# Fitting a minibinder to the surface of SprT

This site on the protein SprT posed a problem of mixed chemistry. Its helices presented aromatic and aliphatic side chains, while a neighboring strand and loop offered backbone groups and charged residues. A binder covering such a surface has to match its shape and compensate for the water that polar groups lose on burial.

The target sequence, possibly a single domain of SprT: MTLLPLSSFTIYSKLSCNELWKTMLPIHTQVIEKTQKCIALAEVKLGKSFPLPTIKFNQRGKIAGSARLQGWEVRFNPVLLAENPEAFLTEVVPHEVAHLLAFRLFGRVRPHGAEWQTMMTQVFGIPARTTHSFDIQSVRGQTFPYSCACCEHQLTIRRHNKVLRQQAVYHCTKCRQPLTPQQ

The starting minibinder, 68 residues long: QELSYEEIFEKAFYVFLTLYRRGKGSGSFRREAKREFRKIIKKNTNSREAQEDFMKLFQEFYDEYIKD

Folding the sequences together gives this model.
Amino acid sequence: MTLLPLSSFTIYSKLSCNELWKTMLPIHTQVIEKTQKCIALAEVKLGKSFPLPTIKFNQRGKIAGSARLQGWEVRFNPVLLAENPEAFLTEVVPHEVAHLLAFRLFGRVRPHGAEWQTMMTQVFGIPARTTHSFDIQSVRGQTFPYSCACCEHQLTIRRHNKVLRQQAVYHCTKCRQPLTPQQ
Amino acid sequence: QELSYEEIFEKAFYVFLTLYRRGKGSGSFRREAKREFRKIIKKNTNSREAQEDFMKLFQEFYDEYIKD
């Protein structure tokens, strides 16, 4: 592993802005690339050309993402993304691109109706679950490793914070010992 | 422990995102979030060149991927 590229001003001045922020924001880069891959896969599977969508990281609230059909744009929630990167890459990105595809092919249709479901299953190979089961909540967010005498555990951020604030102690169901944080 | 260039930027960007998420999209919230980003950058490096680079990268990412 080399440390030279990370500390050199000359290296930063030689990189384009698009290339340099790729090292600074790797998960956002992966979402952008996944969006492009979803479009490329759709082009192969459907035999039709599609423009690359505009991508924004400005979705707010509790919604993981949205598709702006008329603008050919997808929006992602940047805080939920930071908390749930794998769910975005595997589920949220294809979900939003499927809305764009269904719109381009069939016009205005029910958001999670048969057209969207077909895009999910036939293009992306992803089960078309009901809409409310796809709302990725912060519960799939960061977990923290804990251990006891017999096994390892993962605590949610809520439980982890209670331990840090000395408001709770959690115990293993098998060995009955207290769970302690791993480093 | 000393943070790398990438760690400083990522830390400041996360603070920006948490403030941006809580705001209602108003210009005052955007300005506040950008100010906090800059504050974290300045807290973690004395290099004016690095600070300028980080602000340039932030502004370009913001304009491309965050701004409506």

All structures and effects described here were computed, and none was confirmed by experiment.

The binder met the target mainly through its first and third helices and its C-terminal tail. Each mutant was made from, and compared with, the best design so far, called the template. Below, SprT residues are marked as the target's, and all others belong to the binder.

## 1. K56F

The substitution K56F, in helix 3, had a negative predicted effect. The lysine had only grazed target C17, yet with phenylalanine in its place the binder could not be positioned reliably. So faint a contact did not explain the result. The starting design remained the template.

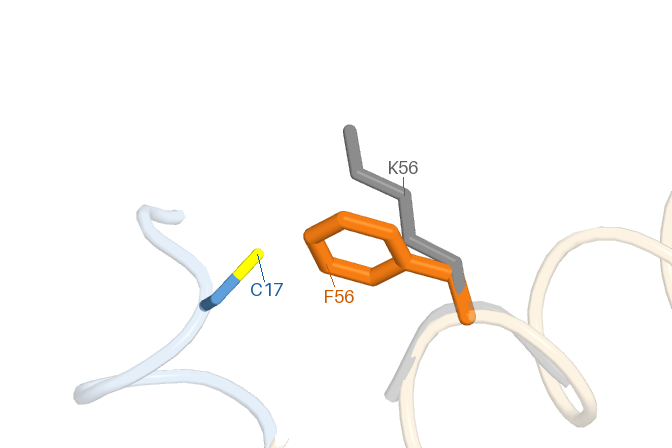
K56F laid onto the template's pose near target C17, with the old side chain gray, the new one orange and the target's residues blue. Only one of the repeated predictions is pictured each time, with dashes for its possible hydrogen bonds; some don't hold up in repeat predictions, and the text doesn't count them.

## 2. E6Q

E6Q, in helix 1, was favored by the calculation. The glutamate had formed a hydrogen bond with target Y12, whereas the glutamine rested against target M24. The two side chains are similar in size, but a neutral amide is easier to strip of water than a carboxylate, which may have suited a position beside methionine. This mutant became the template.

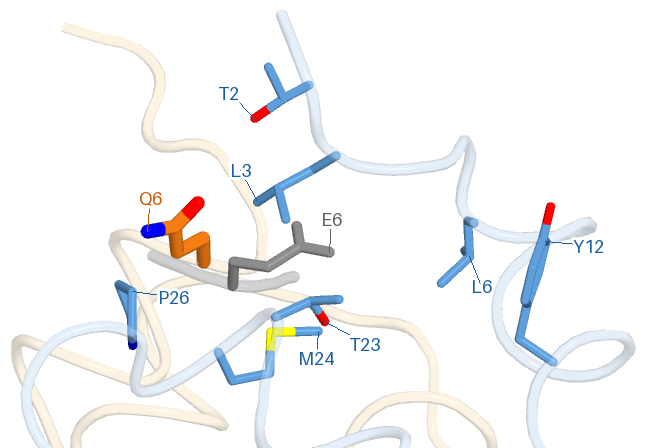
E6Q, with nearby target residues including Y12, T23 and M24.

## 3. F9S and K56T

Together, F9S in helix 1 and K56T in helix 3 were strongly disfavored. F9 had lain against target M24 and L25, and K56 against target C17, but the mutant had no dependable placement. Serine is too small and polar to replace a phenyl ring on a hydrophobic patch, which made it a plausible cause. However, a change at position 56 had already been unfavorable alone, so the blame could not be assigned to either.

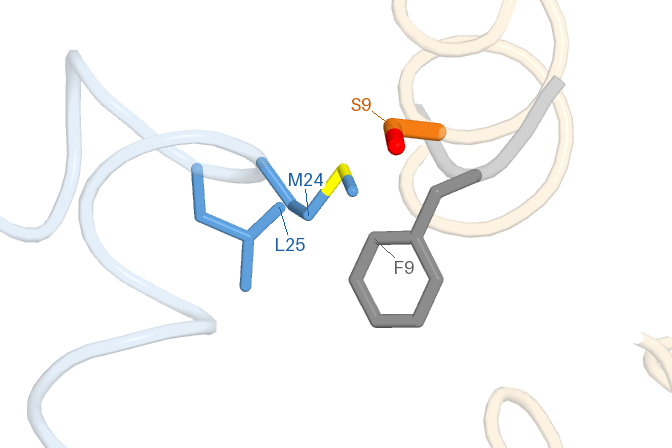
F9S superimposed on the template's pose, beside target M24 and L25.

## 4. Y5L

The predicted effect of Y5L, near the start of helix 1, was positive. In the template, the tyrosine had contacted target F9, while the leucine reached both target F9 and Y12. A compact, branched hydrocarbon probably fitted against these rings more easily than another bulky aromatic group did. Y5L was carried forward with E6Q.

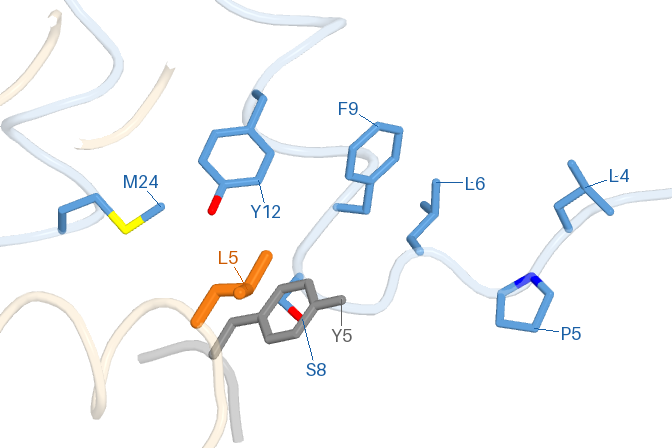
Y5L among target residues including F9, Y12 and M24.

## 5. F13Y

The calculation disfavored F13Y, in helix 1. The ring kept its contacts with target L25 and H28, and the added hydroxyl formed a hydrogen bond to that histidine. Elsewhere, L5 lost contact with target Y12, and F61 with target F57. The new bond apparently did not repay the cost of accommodating the hydroxyl, so phenylalanine stayed.

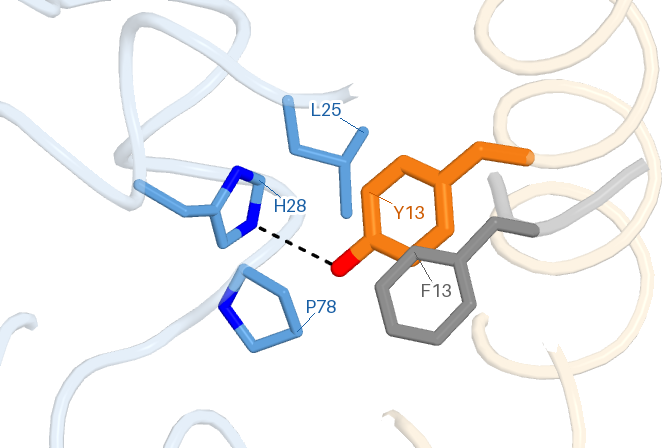
F13Y beside target L25, H28 and P78.

## 6. L57A

L57A, in helix 3, left the prediction essentially unchanged. Leucine had touched target L20 and M24, whereas alanine touched target L20 and W21. Farther along, I66 parted from target F57. A methyl group seemed sufficient here, suggesting that a residue can sit in the interface without its full bulk being needed. With no gain, the template kept L57.

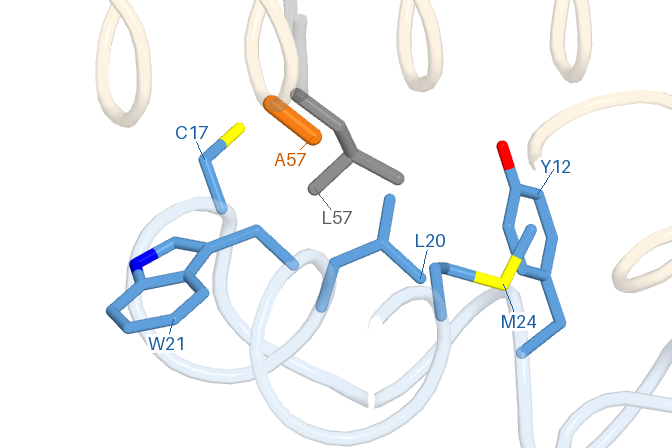
L57A facing target residues including L20, W21 and M24.

## 7. E10F

For E10F, in helix 1, the predicted effect was strongly negative. The glutamate had only brushed target M24 and P26, and the phenylalanine scarcely reached target L25. New contacts joined Q6 to target T23, E49 to target T10 and D53 to target F9, while L5 lost target Y12 and I66 lost target F57. The large ring may have disturbed the fit without finding a pocket of its own. It was not kept.

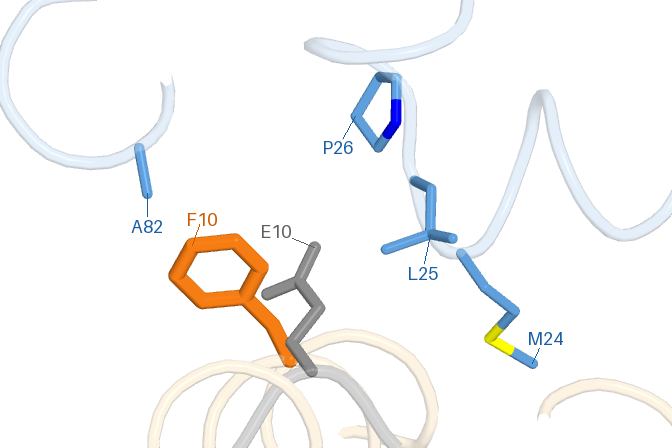
E10F near target M24, L25, P26 and A82.

## 8. F54R

F54R, in helix 3, was heavily disfavored by the calculation. The phenylalanine had leaned on target M24, and the arginine mutant could not be placed with confidence. Aromatic rings pair well with the polarizable side chain of methionine, so a charged group that needs water or polar partners was probably a poor replacement.

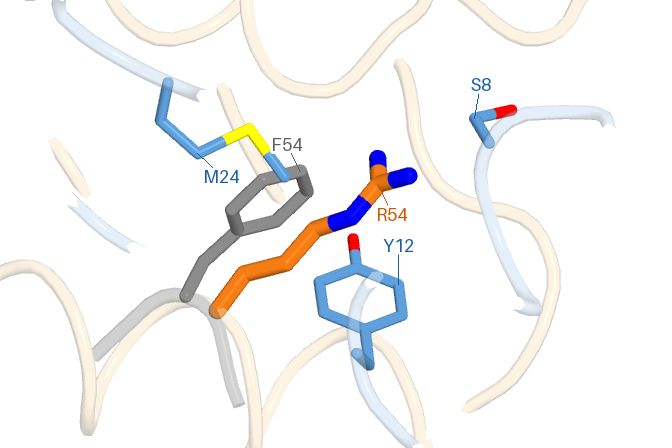
F54R overlaid on the template's pose, with target S8, Y12 and M24.

## 9. E60A

Shortening a helix 3 side chain through E60A had a negative predicted effect. The glutamate had rested on target C17, which alanine hardly reached, and I66 again lost target F57. Even a charged residue can contribute packing through its methylene groups, and that reach may have been what was missed. E60 was retained.

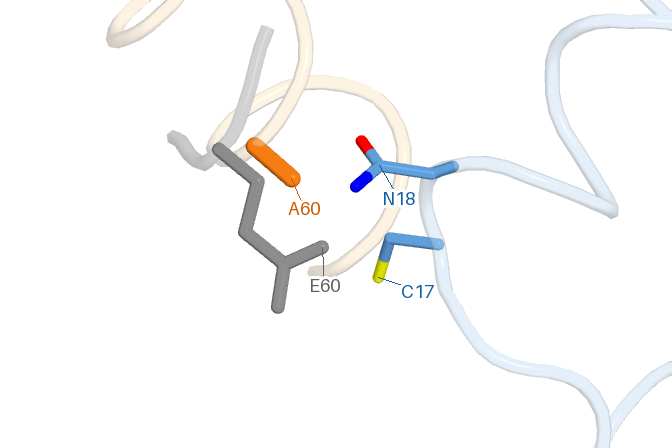
E60A next to target C17 and N18.

## 10. Y65W

The calculation strongly disfavored Y65W, near the end of helix 3. Tyrosine had nestled among target W21, I32, I55 and F57. Tryptophan gave up target I55, added target L25 and H28, and preserved the backbone-to-backbone hydrogen bond with target F57.

The binder as a whole shifted, however. D53, F54 and L57 moved onto target F9, while F54 left target M24 and F61 left target H28 and F57. The larger indole probably competed for space used by F61, gaining contacts at its neighbor's expense.

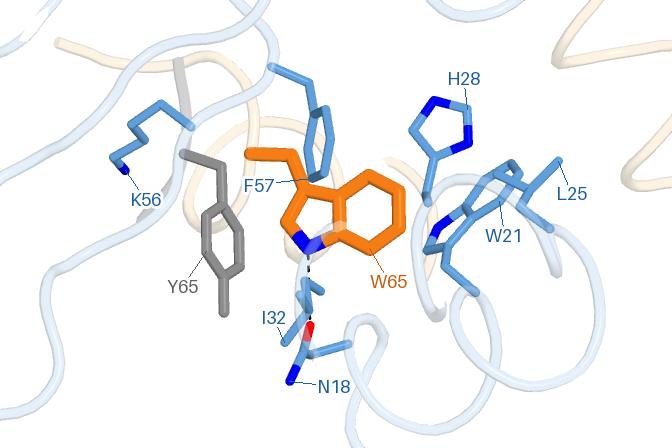
Y65W among target residues including W21, L25, H28, I32 and F57.

## 11. F61E and D63E

The helix 3 pair F61E and D63E had a large negative predicted effect. F61 had been seated against target W21, L25, H28 and F57, whereas D63 had only skimmed target K56. No reliable arrangement emerged for the mutant. Placing a carboxylate in a largely nonpolar pocket seemed the likelier cause, although the pair did not separate the two substitutions.

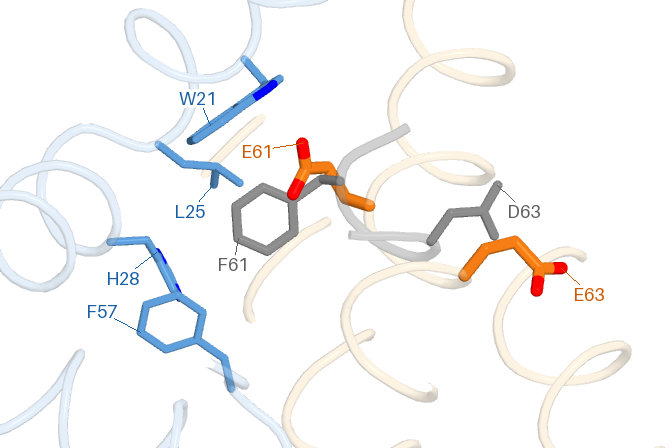
The F61E and D63E mutant laid onto the template's pose, with target W21, L25, H28 and F57.

## 12. E64M

E64M, also in helix 3, was strongly disfavored. E64 had been linked to target K56 by a hydrogen bond involving the backbone, and the mutant's position on the target was uncertain. Methionine has the same backbone groups, so that contact did not readily explain the loss. The negative charge may have mattered near the target's lysine.

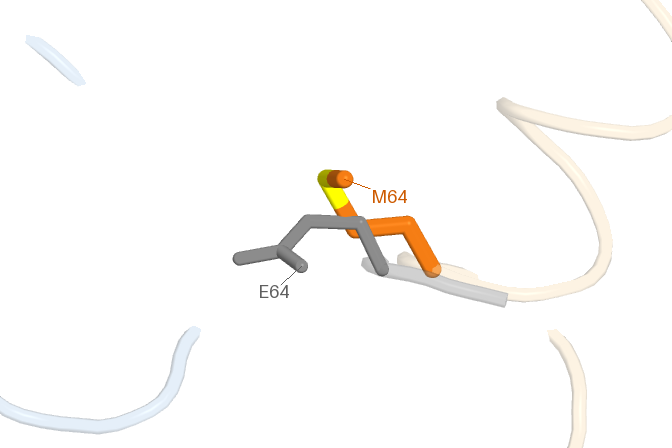
E64M, with no target residue close enough to be drawn.

## 13. F61M

The predicted effect of F61M was strongly negative. Without the ring that had met target W21, L25, H28 and F57, the binder had no well-defined placement. Methionine is hydrophobic but flexible and lacks a flat face. This single substitution suggested that the pocket needed the shape of the ring as well as its nonpolar character, consistent with the earlier mutant containing F61E.

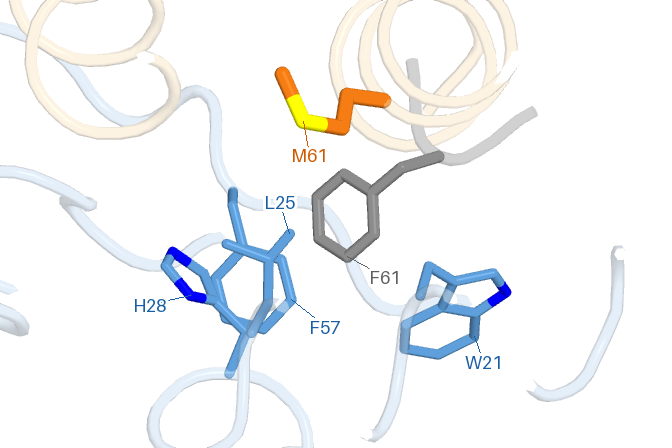
F61M superimposed on the template's pose, amid target W21, L25, H28 and F57.

## 14. L17D

L17D, in helix 1, was sharply disfavored by the calculation. Leucine had covered target P78, and the mutant gave no trustworthy model of the complex. Aspartate is short, charged and a poor helix former, so it may have both removed a nonpolar contact and unsettled the helix.

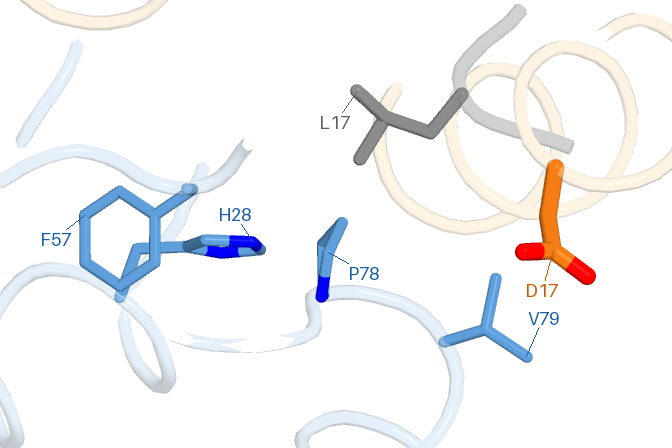
L17D overlaid on the template's pose, near target H28, F57, P78 and V79.

## 15. K56A

With K56A, the predicted effect was negative. Lysine had contacted target C17, but alanine found no consistent partner. L5 also lost target Y12 and F54 lost target M24, while D68 gave up a hydrogen bond to target N58 and approached the like charge of target E73. Since both larger and smaller replacements had been unfavorable, lysine may have helped to hold the overall alignment. The template still carried only Y5L and E6Q.

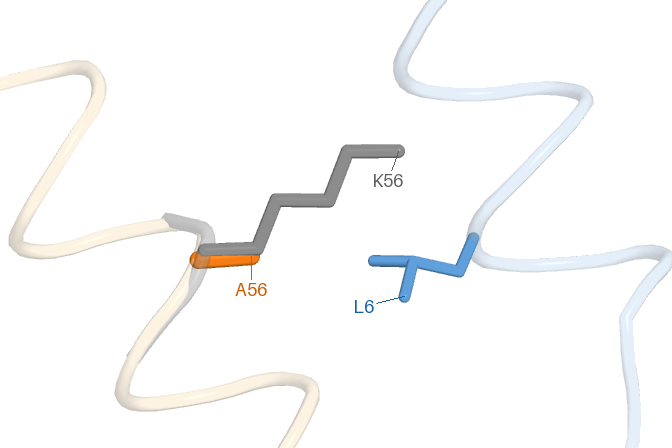
K56A, with the template binder laid onto the mutant's pose and target L6 drawn.

## 16. E10Q and D53L

Combining E10Q in helix 1 with D53L in helix 3 had a strongly positive predicted effect. Both acidic residues had made only marginal contact, E10 with target M24 and P26, and D53 with target Y12. Now Q10 formed a hydrogen bond to the backbone of target M24, and L53 settled against target F9, Y12 and L20.

Glutamine can donate a side-chain hydrogen bond, unlike charged glutamate or the phenylalanine tried earlier, and leucine offers nonpolar surface to a hydrophobic patch. Either could have driven the gain, as neither was tested alone. Both entered the template.

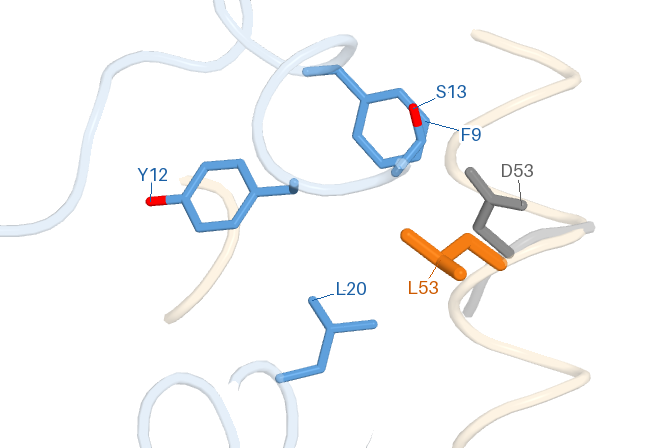
D53L, with the previous template laid onto the mutant's pose, beside target F9, Y12, S13 and L20.

## 17. L57A and Y65N

The calculation was about neutral toward L57A with Y65N, both in helix 3. Alanine kept target L20 and W21 but lost target M24. Asparagine gave up the tyrosine's contacts with target W21 and I32, yet still touched target F57, hydrogen-bonded to its backbone, and made a backbone hydrogen bond with target N58.

Nearby, I66 lost its links to target F57 and N58, and K67 its bond to target K56. At the binder's other end, E2 met target L6, S4 met target L4, and L5 paired backbones with target L4. These gains may have offset the losses. The template was left as it was.

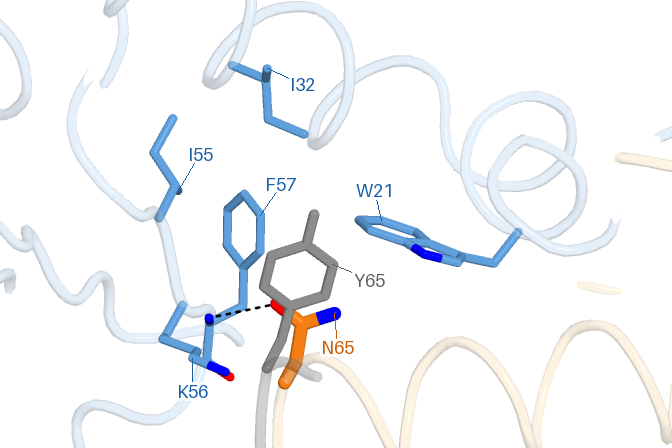
Y65N with target W21, I32, I55, K56 and F57.

## The best design and what the target asked of a binder

The best design was mutant 16, carrying Y5L, E6Q, E10Q and D53L. The calculation favored it strongly over the start and modelled its interface with confidence.

Its sequence: QELSLQEIFQKAFYVFLTLYRRGKGSGSFRREAKREFRKIIKKNTNSREAQELFMKLFQEFYDEYIKD

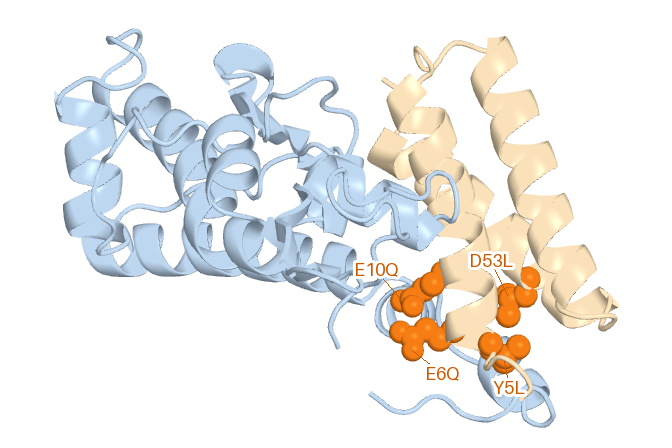
The whole final complex, with the target pale blue, the binder pale orange and the side chains that differ from the start as orange spheres.

The predictions favored an aromatic center, with F9, F13, F54 and F61 covering the surface formed by target M24, L25, H28 and F57. Around it they favored leucines: L5 against target F9 and Y12, L53 on the same patch, and L17 on target P78. Neutral amides suited positions 6 and 10, where the final glutamines bonded to the backbone of target T23 and M24, although the evidence for Q10 was shared with L53.

Along helix 3, the predictions favored keeping the long, charged K56, E60 and E64, so removing charge was no general remedy. Residues 64 to 67 held target K56 to N58 through backbone hydrogen bonds, and D68 formed a salt bridge with target R75. Position 57 tolerated alanine, and position 65 tolerated asparagine alongside it, without benefit.

The changes to avoid, by these predictions, were charge at the nonpolar positions 17 and 54, loss of the ring at 61 and probably at 9, an added hydroxyl at 13, and a new or larger ring at 10, 56 or 65.